Antibody variants against a PAAR domain-containing protein

The target is a PAAR domain-containing protein from Gammaproteobacteria: MRTIIQGKKVILVGDTTTTGGKVLSGSPLANQTQALARKGDPVFCPACKATGMISEGSTLANIAGVEIALEGHKVTCGCPDGCKLVASA

The starting binder is an antibody Fv: VH: QVQLVQSGAEVKKPGASVKVSCKASGYTFTYHNINWMRQAPGQGLEWMGWIVAYDGEPTYADKFQGRVTFTLDTSISTAYMELSRLRSDDTAVYYCARSFFRGGRSPEYWGQGTLVTVSS VL: DVVMTQSPLSLPVTLGQPASISCRSSQSLLSRDGEIFQHWYLQKPGQSPQLLIYLGSNRASGVPDRFSGSGSGTDFTLKISRVEAEDVGVYYCMQTFSNGLTFGQGTKLEIK

Predicted starting complex, target first:
Amino acid sequence: MRTIIQGKKVILVGDTTTTGGKVLSGSPLANQTQALARKGDPVFCPACKATGMISEGSTLANIAGVEIALEGHKVTCGCPDGCKLVASA
Amino acid sequence: QVQLVQSGAEVKKPGASVKVSCKASGYTFTYHNINWMRQAPGQGLEWMGWIVAYDGEPTYADKFQGRVTFTLDTSISTAYMELSRLRSDDTAVYYCARSFFRGGRSPEYWGQGTLVTVSS
Amino acid sequence: DVVMTQSPLSLPVTLGQPASISCRSSQSLLSRDGEIFQHWYLQKPGQSPQLLIYLGSNRASGVPDRFSGSGSGTDFTLKISRVEAEDVGVYYCMQTFSNGLTFGQGTKLEIK
């Protein structure tokens, strides 16, 4: 079961983006089936052929002082149309 | 302490090939593209292409398509550029550079450059 | 290919005076989210290029605040508020909007 924070699902390693990307790493410290992504974690984007990063995070929740990433949060990559996190499962 | 260290200068004859190495340290190698640029003496910068370290997929600038090959050895965090059928106008300093993911793929950290001289 | 055109190509400047370099792209570099995929590099004599300004106006780490970038879709400007001796070199405009990165011709800045 995915944790919900501020009405949005947390993001785990392996989740996708609106541009078909993939979250590459996260923190193993959360009680989740996969590592939990945070602001600054890398995201591969096949659309612009670049590794970007999660550039937005929760204002309320963090792990080791780093904001937790939630569905709908921004990813900064090379895509002119923008990129957002998608909680896949 | 991101660092890119390139192999030493090379002198080649026309028709030969050259392979330049670029050893990366200070970051997770598979998370960033490696760009290759060159600069002929007294000239501007020219982008040759990049390789996506996550999946090893290269992109080549049209001018170099068919003559250049980018490869990786992730076990030693090293990227390679091989240029074949060398001509005298391939004499240049060759640079590798890591993309800056907050900067829209802009190369941020550059290697020291490798001079390749092609002469009879 | 996106063509990046710099002006001037040679820029002699008196120490302590301001300097300005223009760059024009053959197409808009503005994303739907308002990001400008244009960047500035400095290559000091005998050195590798270094990133100065990314995404139109953001200073790279360690770049002094006397450097500023500005611009819109096709027209970009690098300004140096007070030129110092260490600013000598060739400045390159560059774009990452397309899947083929391109540099401008370079602007050689030198002290009079």

The site combines strand residues, including Pro42, Phe44 and Lys49 through Met53, with loops carrying Leu24, Cys48 and Lys74 through Lys84. Binder residues are always marked heavy or light, unmarked residues are the target's, and numbering is sequential along each chain. All structures and effects on binding come from a prediction model rather than a laboratory test.

1. The first candidate pairs heavy Y31T with heavy Y54F. Heavy Tyr31 rests against Leu24 and Pro42 and makes a backbone hydrogen bond to Thr51, while heavy Tyr54 covers Leu24 and Phe44. The pair is predicted to make the binder far inferior to the start, our first reference. No reliable pose emerges, so I cannot blame either mutation alone.

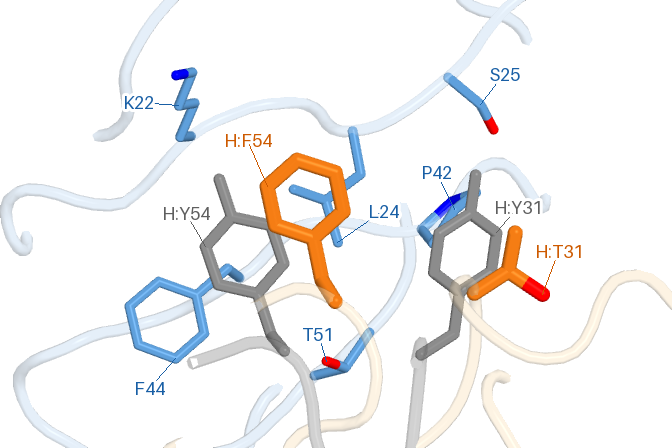
Heavy Y31T and Y54F near Leu24, Pro42 and Phe44, with old side chains gray, new ones orange and target residues blue. Each close-up shows one of several predicted models, with close polar atoms joined by dashes; the text goes by what most predictions agree on, which may be fewer bonds.

2. Light S31V replaces a CDR-L1 serine lying against Pro80. In the model it strongly disfavors binding, and the complex has no settled geometry. I suspect a branched side chain is too bulky beside the proline ring.

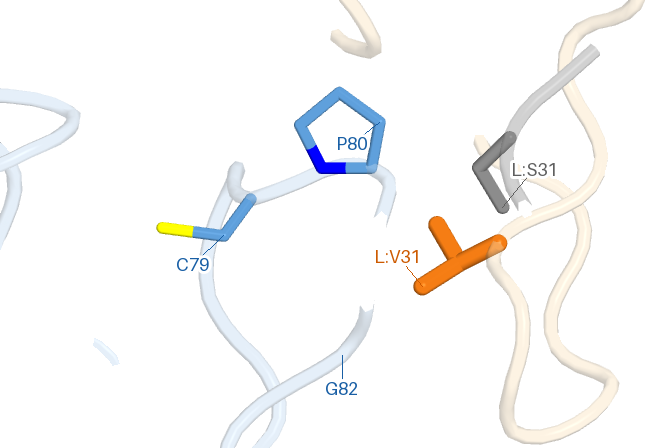
Light S31V beside Cys79, Pro80 and Gly82.

3. Heavy W50V shrinks a tryptophan that grazes Cys48 and Lys49, and heavy R102Y replaces an arginine resting on Met53. Compared with the reference, they produce much looser predicted binding. Without a trustworthy pose, the contacts cannot tell us why.

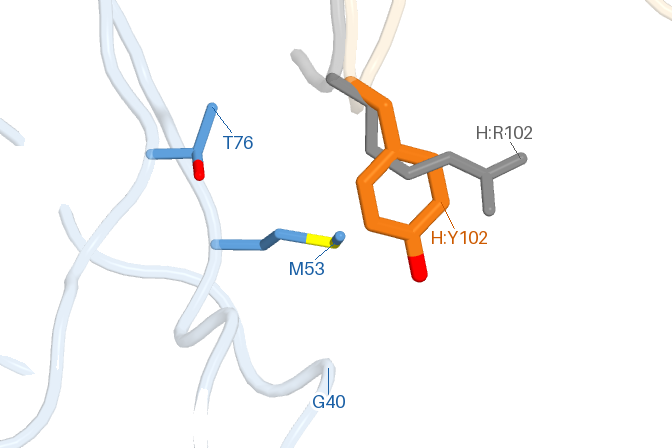
Heavy R102Y overlaid on the reference pose, near Met53 and Thr76.

4. Heavy F101S removes a CDR-H3 ring from Gly52 and Met53. Light R32K changes an arginine that salt-bridges Asp81 and shares a backbone hydrogen bond with Pro80. Swapping these in is expected to leave a stronger binder, which becomes the reference. The serine hydrogen-bonds to the Thr51 backbone and touches Gly52, the lysine keeps the arginine's contacts, and light Glu35 gains a hydrogen bond to Thr76. The added polar contacts may explain the gain.

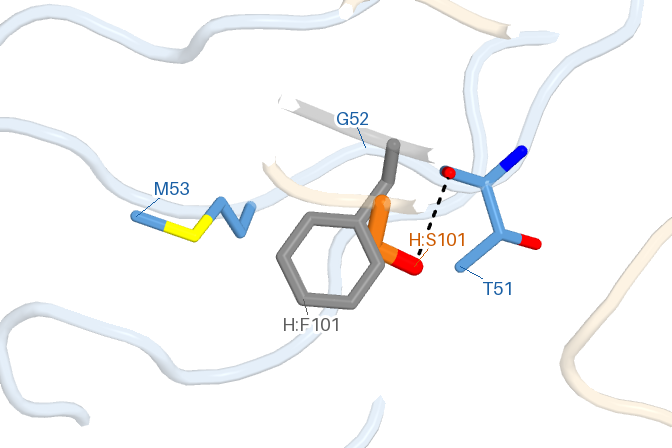
Heavy F101S beside Thr51, Gly52 and Met53.

5. Light E35D shortens that glutamate, which touches and hydrogen-bonds to Thr76. The mutation strengthens predicted binding and is carried forward. The aspartate forms a salt bridge with Lys74 instead, and a charged partner probably suits the carboxylate better than a hydroxyl does.

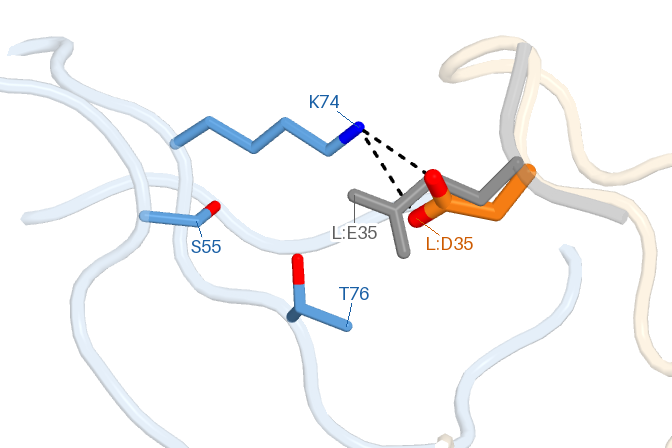
Light E35D near Lys74 and Thr76.

6. Heavy S101L replaces the serine bonded to the Thr51 backbone. As I read the prediction, this is a gain for binding, and it joins the reference. Leucine gives up the hydrogen bond and packs against Thr51, suggesting that a well-fitted nonpolar contact is worth more here.

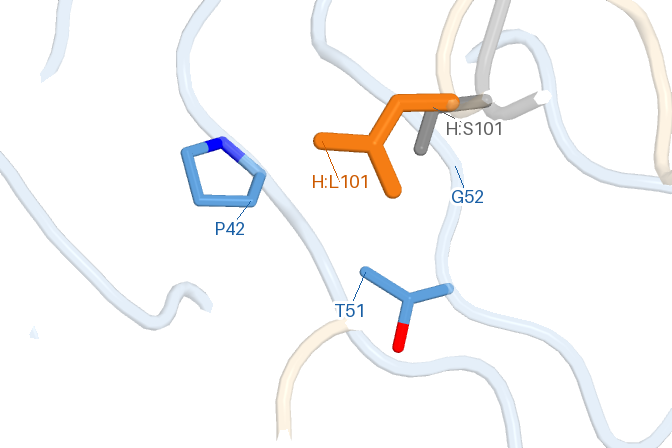
Heavy S101L near Pro42, Thr51 and Gly52.

7. Heavy G104L adds a side chain to a CDR-H3 glycine that only brushes Cys77. The modelled binder is far inferior to the reference. Leucine reaches Thr76 and Cys77, but heavy Arg105 loses its contact with Gly78. The bulk, or the loss of glycine's backbone freedom, probably disturbs the loop.

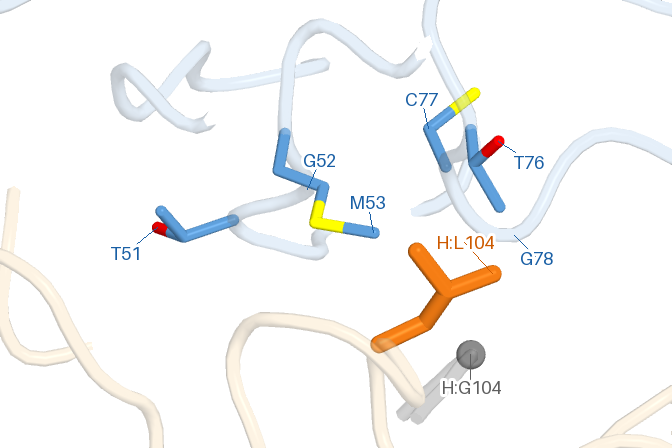
Heavy G104L beside Thr76, Cys77 and Gly78.

8. This candidate combines heavy Y54T, light D33L and light N99D. The tyrosine covers Leu24 and Phe44, and the asparagine skims Cys48. The aspartate touches Lys74 and Gly82, hydrogen-bonds to the Cys83 backbone and salt-bridges Lys84. Together the mutations are predicted to disfavor binding. Threonine loses Leu24, leucine loses the bonds to Cys83 and Lys84, and light Asp99 finds no steady partner. Lost packing and lost polar bonds could both contribute.

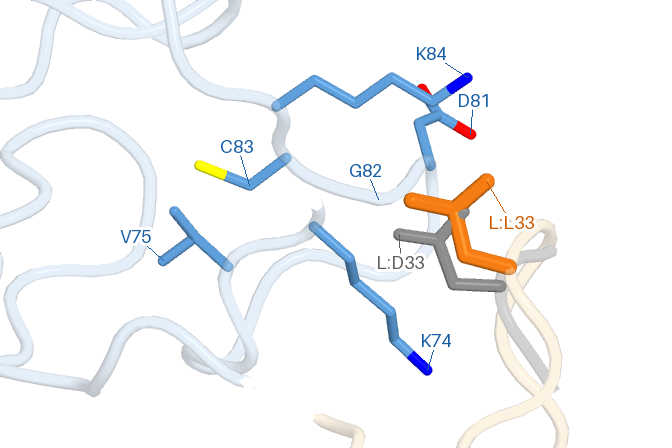
Light D33L among Lys74, Gly82, Cys83 and Lys84.

9. Light S31F puts an aromatic ring where the serine meets Pro80. Against the reference, it produces much looser computed binding. As with valine, no dependable pose results, which supports the idea that only a small residue fits.

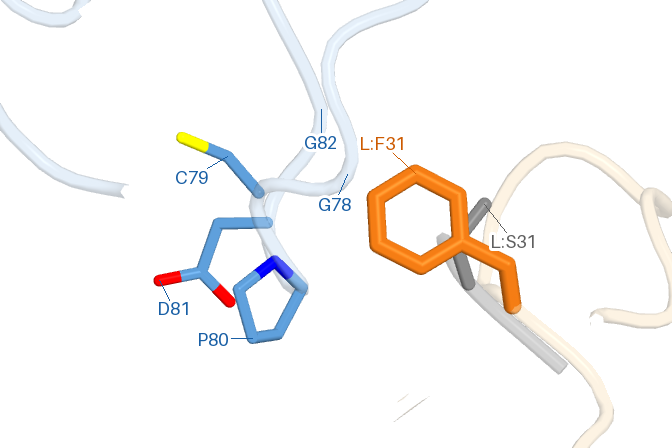
Light S31F near Cys79, Pro80 and Asp81.

10. Next come heavy Y54L, D55N and F100S. The tyrosine lies on Leu24 and Phe44, the aspartate grazes Phe44, and the phenylalanine has no stable target contact. Swapping in all three leaves a stronger predicted binder, our new reference. Leucine keeps both hydrophobic partners, asparagine still grazes Phe44, serine just reaches Thr51, and heavy Asn33 gains contact with Ala50. The loops may seat better, but no single mutation can take the credit.

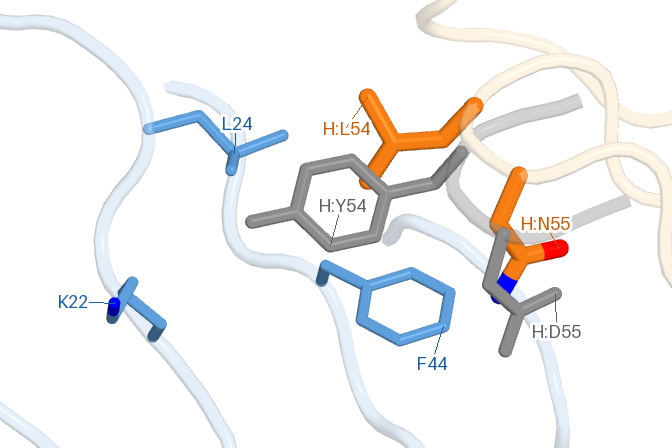
Heavy Y54L and D55N near Leu24 and Phe44.

11. Heavy E57D shortens a CDR-H2 glutamate that salt-bridges Lys49. It leaves predicted binding about as it is, and the reference keeps glutamate. Aspartate scarcely reaches the lysine, so that bridge seems to contribute little.

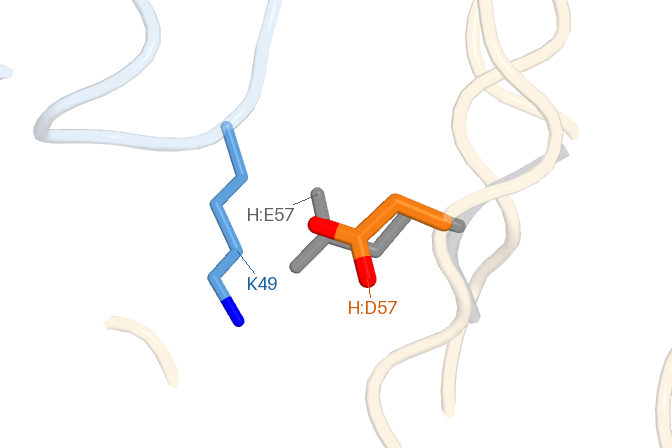
Heavy E57D beside Lys49.

12. Heavy Y31I replaces the CDR-H1 tyrosine on Leu24 and Pro42. To my eye this is a non-event for computed binding, and tyrosine stays. Isoleucine keeps Pro42 and exchanges Leu24 for packing and a backbone hydrogen bond with Thr51, apparently an even trade.

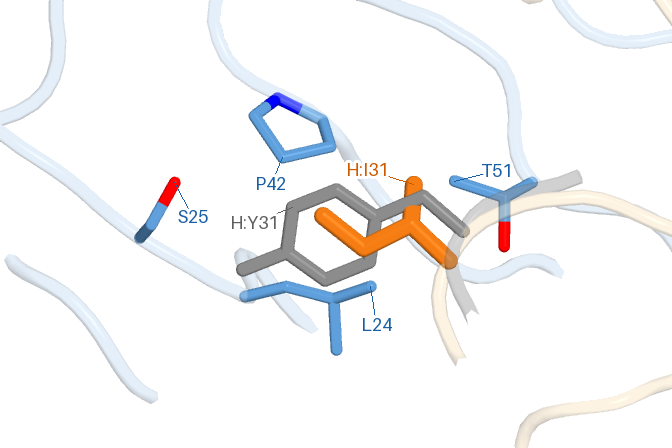
Heavy Y31I near Leu24, Pro42 and Thr51.

13. Light K32R restores arginine where lysine engages Pro80 and Asp81. The binder is predicted to be on par with the reference, which keeps lysine. The contacts are unchanged, so either cation seems to serve, and the gain in candidate 4 probably owes more to heavy F101S.

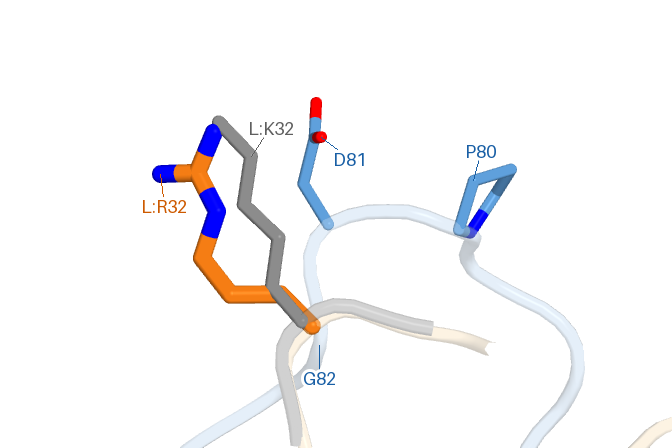
Light K32R beside Pro80 and Asp81.

14. Heavy R105G removes an arginine that hydrogen-bonds to the Cys48 backbone and lies across Cys48, Ala50 and Gly78. Light F37R replaces a ring that also touches Gly78. The modelled pair strongly disfavors binding. Glycine holds no lasting contact, and light Asp33 loses its bridge to Lys84. Light Arg37 bonds to the Cys77 backbone and new contacts appear elsewhere, but they seem not to compensate. I suspect the missing heavy arginine, though its effect is not isolated.

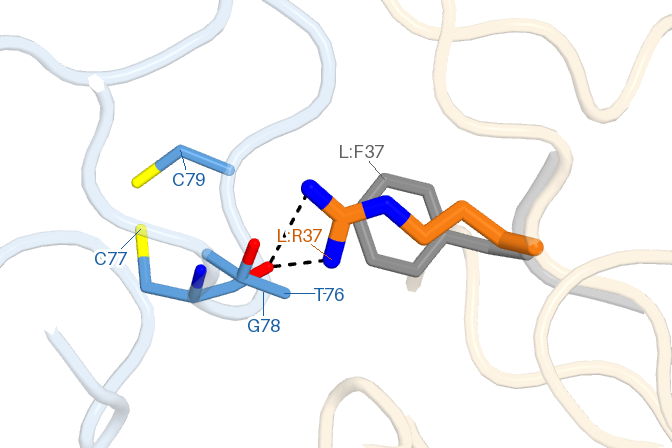
Light F37R near Thr76, Cys77 and Gly78.

15. Heavy N33I, heavy R105M and light D35W replace the asparagine bonded to the Lys49 backbone, the arginine bonded to the Cys48 backbone and the aspartate paired with Lys74. They produce far looser predicted binding than the reference. There is no credible pose to inspect, but these hydrophobic side chains cannot reproduce those polar bonds, which is a plausible cause.

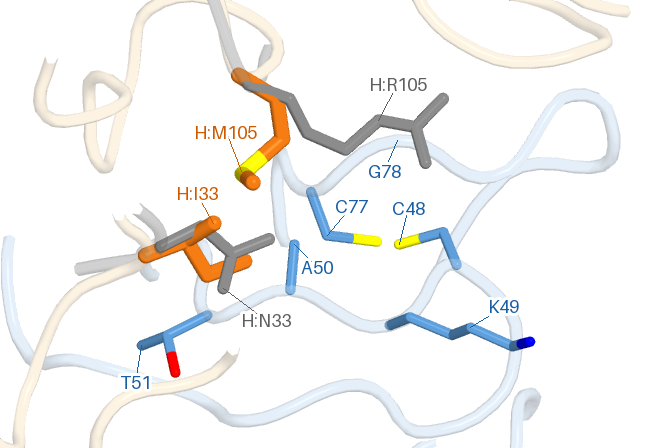
Heavy R105M and N33I overlaid on the reference pose, near Cys48, Lys49, Ala50 and Gly78.

16. Heavy Y31N, N55Y and G104S change the tyrosine on Leu24 and Pro42, the asparagine skimming Phe44 and the glycine brushing Cys77. Swapping them in is expected to leave a weaker binder. Heavy Tyr55 packs against Phe44 and heavy Ser104 grazes Thr76 through Gly78, but heavy Asn31 lacks the Leu24 contact and heavy Arg105 loses its packing against Cys48. Those losses may outweigh the additions.

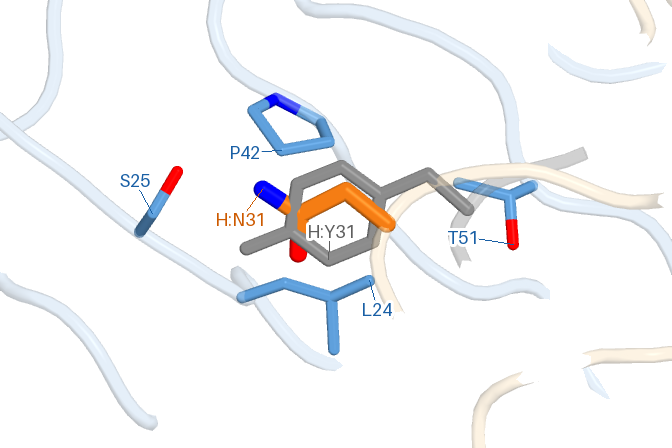
Heavy Y31N near Leu24, Pro42 and Thr51.

17. Heavy L54R and L101I alter two leucines, the first on Leu24 and Phe44, the second now on Thr51 and Met53. The pair weakens modelled binding. Arginine keeps only Phe44, while isoleucine retains its partners and adds Gly52. The light chain gains contacts with Lys74 and Thr76, but heavy Asn33 loses Ala50. A charge on the hydrophobic patch seems the likelier cost, though isoleucine may contribute.

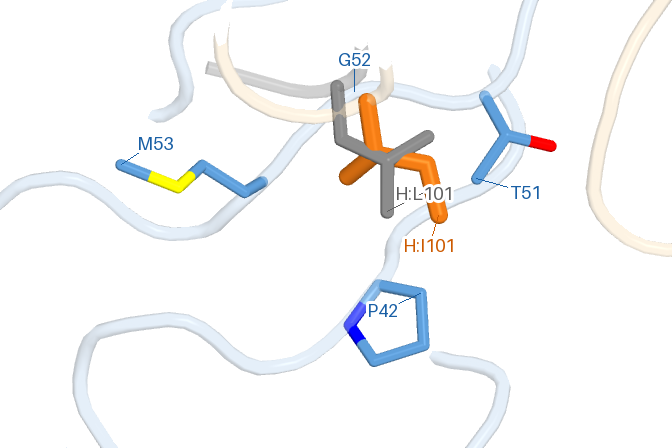
Heavy L101I beside Thr51, Gly52 and Met53.

18. Light K32E reverses the charge of the lysine paired with Asp81. I read the prediction as a loss for binding. The backbone hydrogen bond with Pro80 survives, but the salt bridge gives way to neighboring carboxylates that presumably repel.

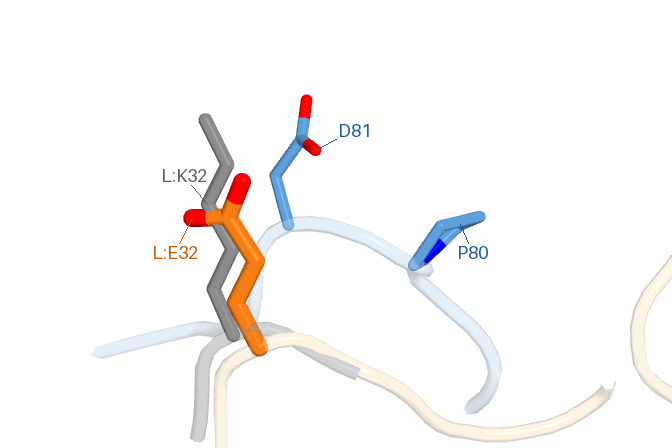
Light K32E beside Pro80 and Asp81.

The best design overall is candidate 10: VH: QVQLVQSGAEVKKPGASVKVSCKASGYTFTYHNINWMRQAPGQGLEWMGWIVALNGEPTYADKFQGRVTFTLDTSISTAYMELSRLRSDDTAVYYCARSSLRGGRSPEYWGQGTLVTVSS VL: DVVMTQSPLSLPVTLGQPASISCRSSQSLLSKDGDIFQHWYLQKPGQSPQLLIYLGSNRASGVPDRFSGSGSGTDFTLKISRVEAEDVGVYYCMQTFSNGLTFGQGTKLEIK

It carries heavy Y54L, D55N, F100S and F101L, with light R32K and E35D. It is predicted to bind far better than the start, with moderate confidence in the modelled interface.

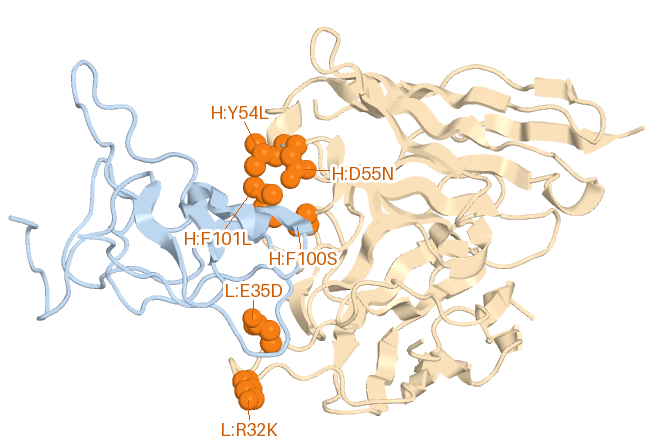
The final complex, with the target pale blue, the binder pale orange and side chains that differ from the start as orange spheres.

In the heavy chain, the predictions favor nonpolar packing alongside hydrogen bonds to the target's backbone. Heavy Leu54 covers Leu24 and Phe44, heavy Leu101 meets Thr51 and Met53, and either tyrosine or isoleucine at heavy 31 covers Pro42. Heavy Asn33 and heavy Arg105 supply the backbone bonds and look worth keeping, although both are changed only in combinations. In the light chain, the predictions favor complementary charges: lysine or arginine at light 32 for Asp81, aspartate at light 35 for Lys74, and probably aspartate at light 33 for Lys84. They argue against bulk at light Ser31 or heavy Gly104, against an acid facing Asp81 and, less firmly, against polar or charged residues at heavy 54.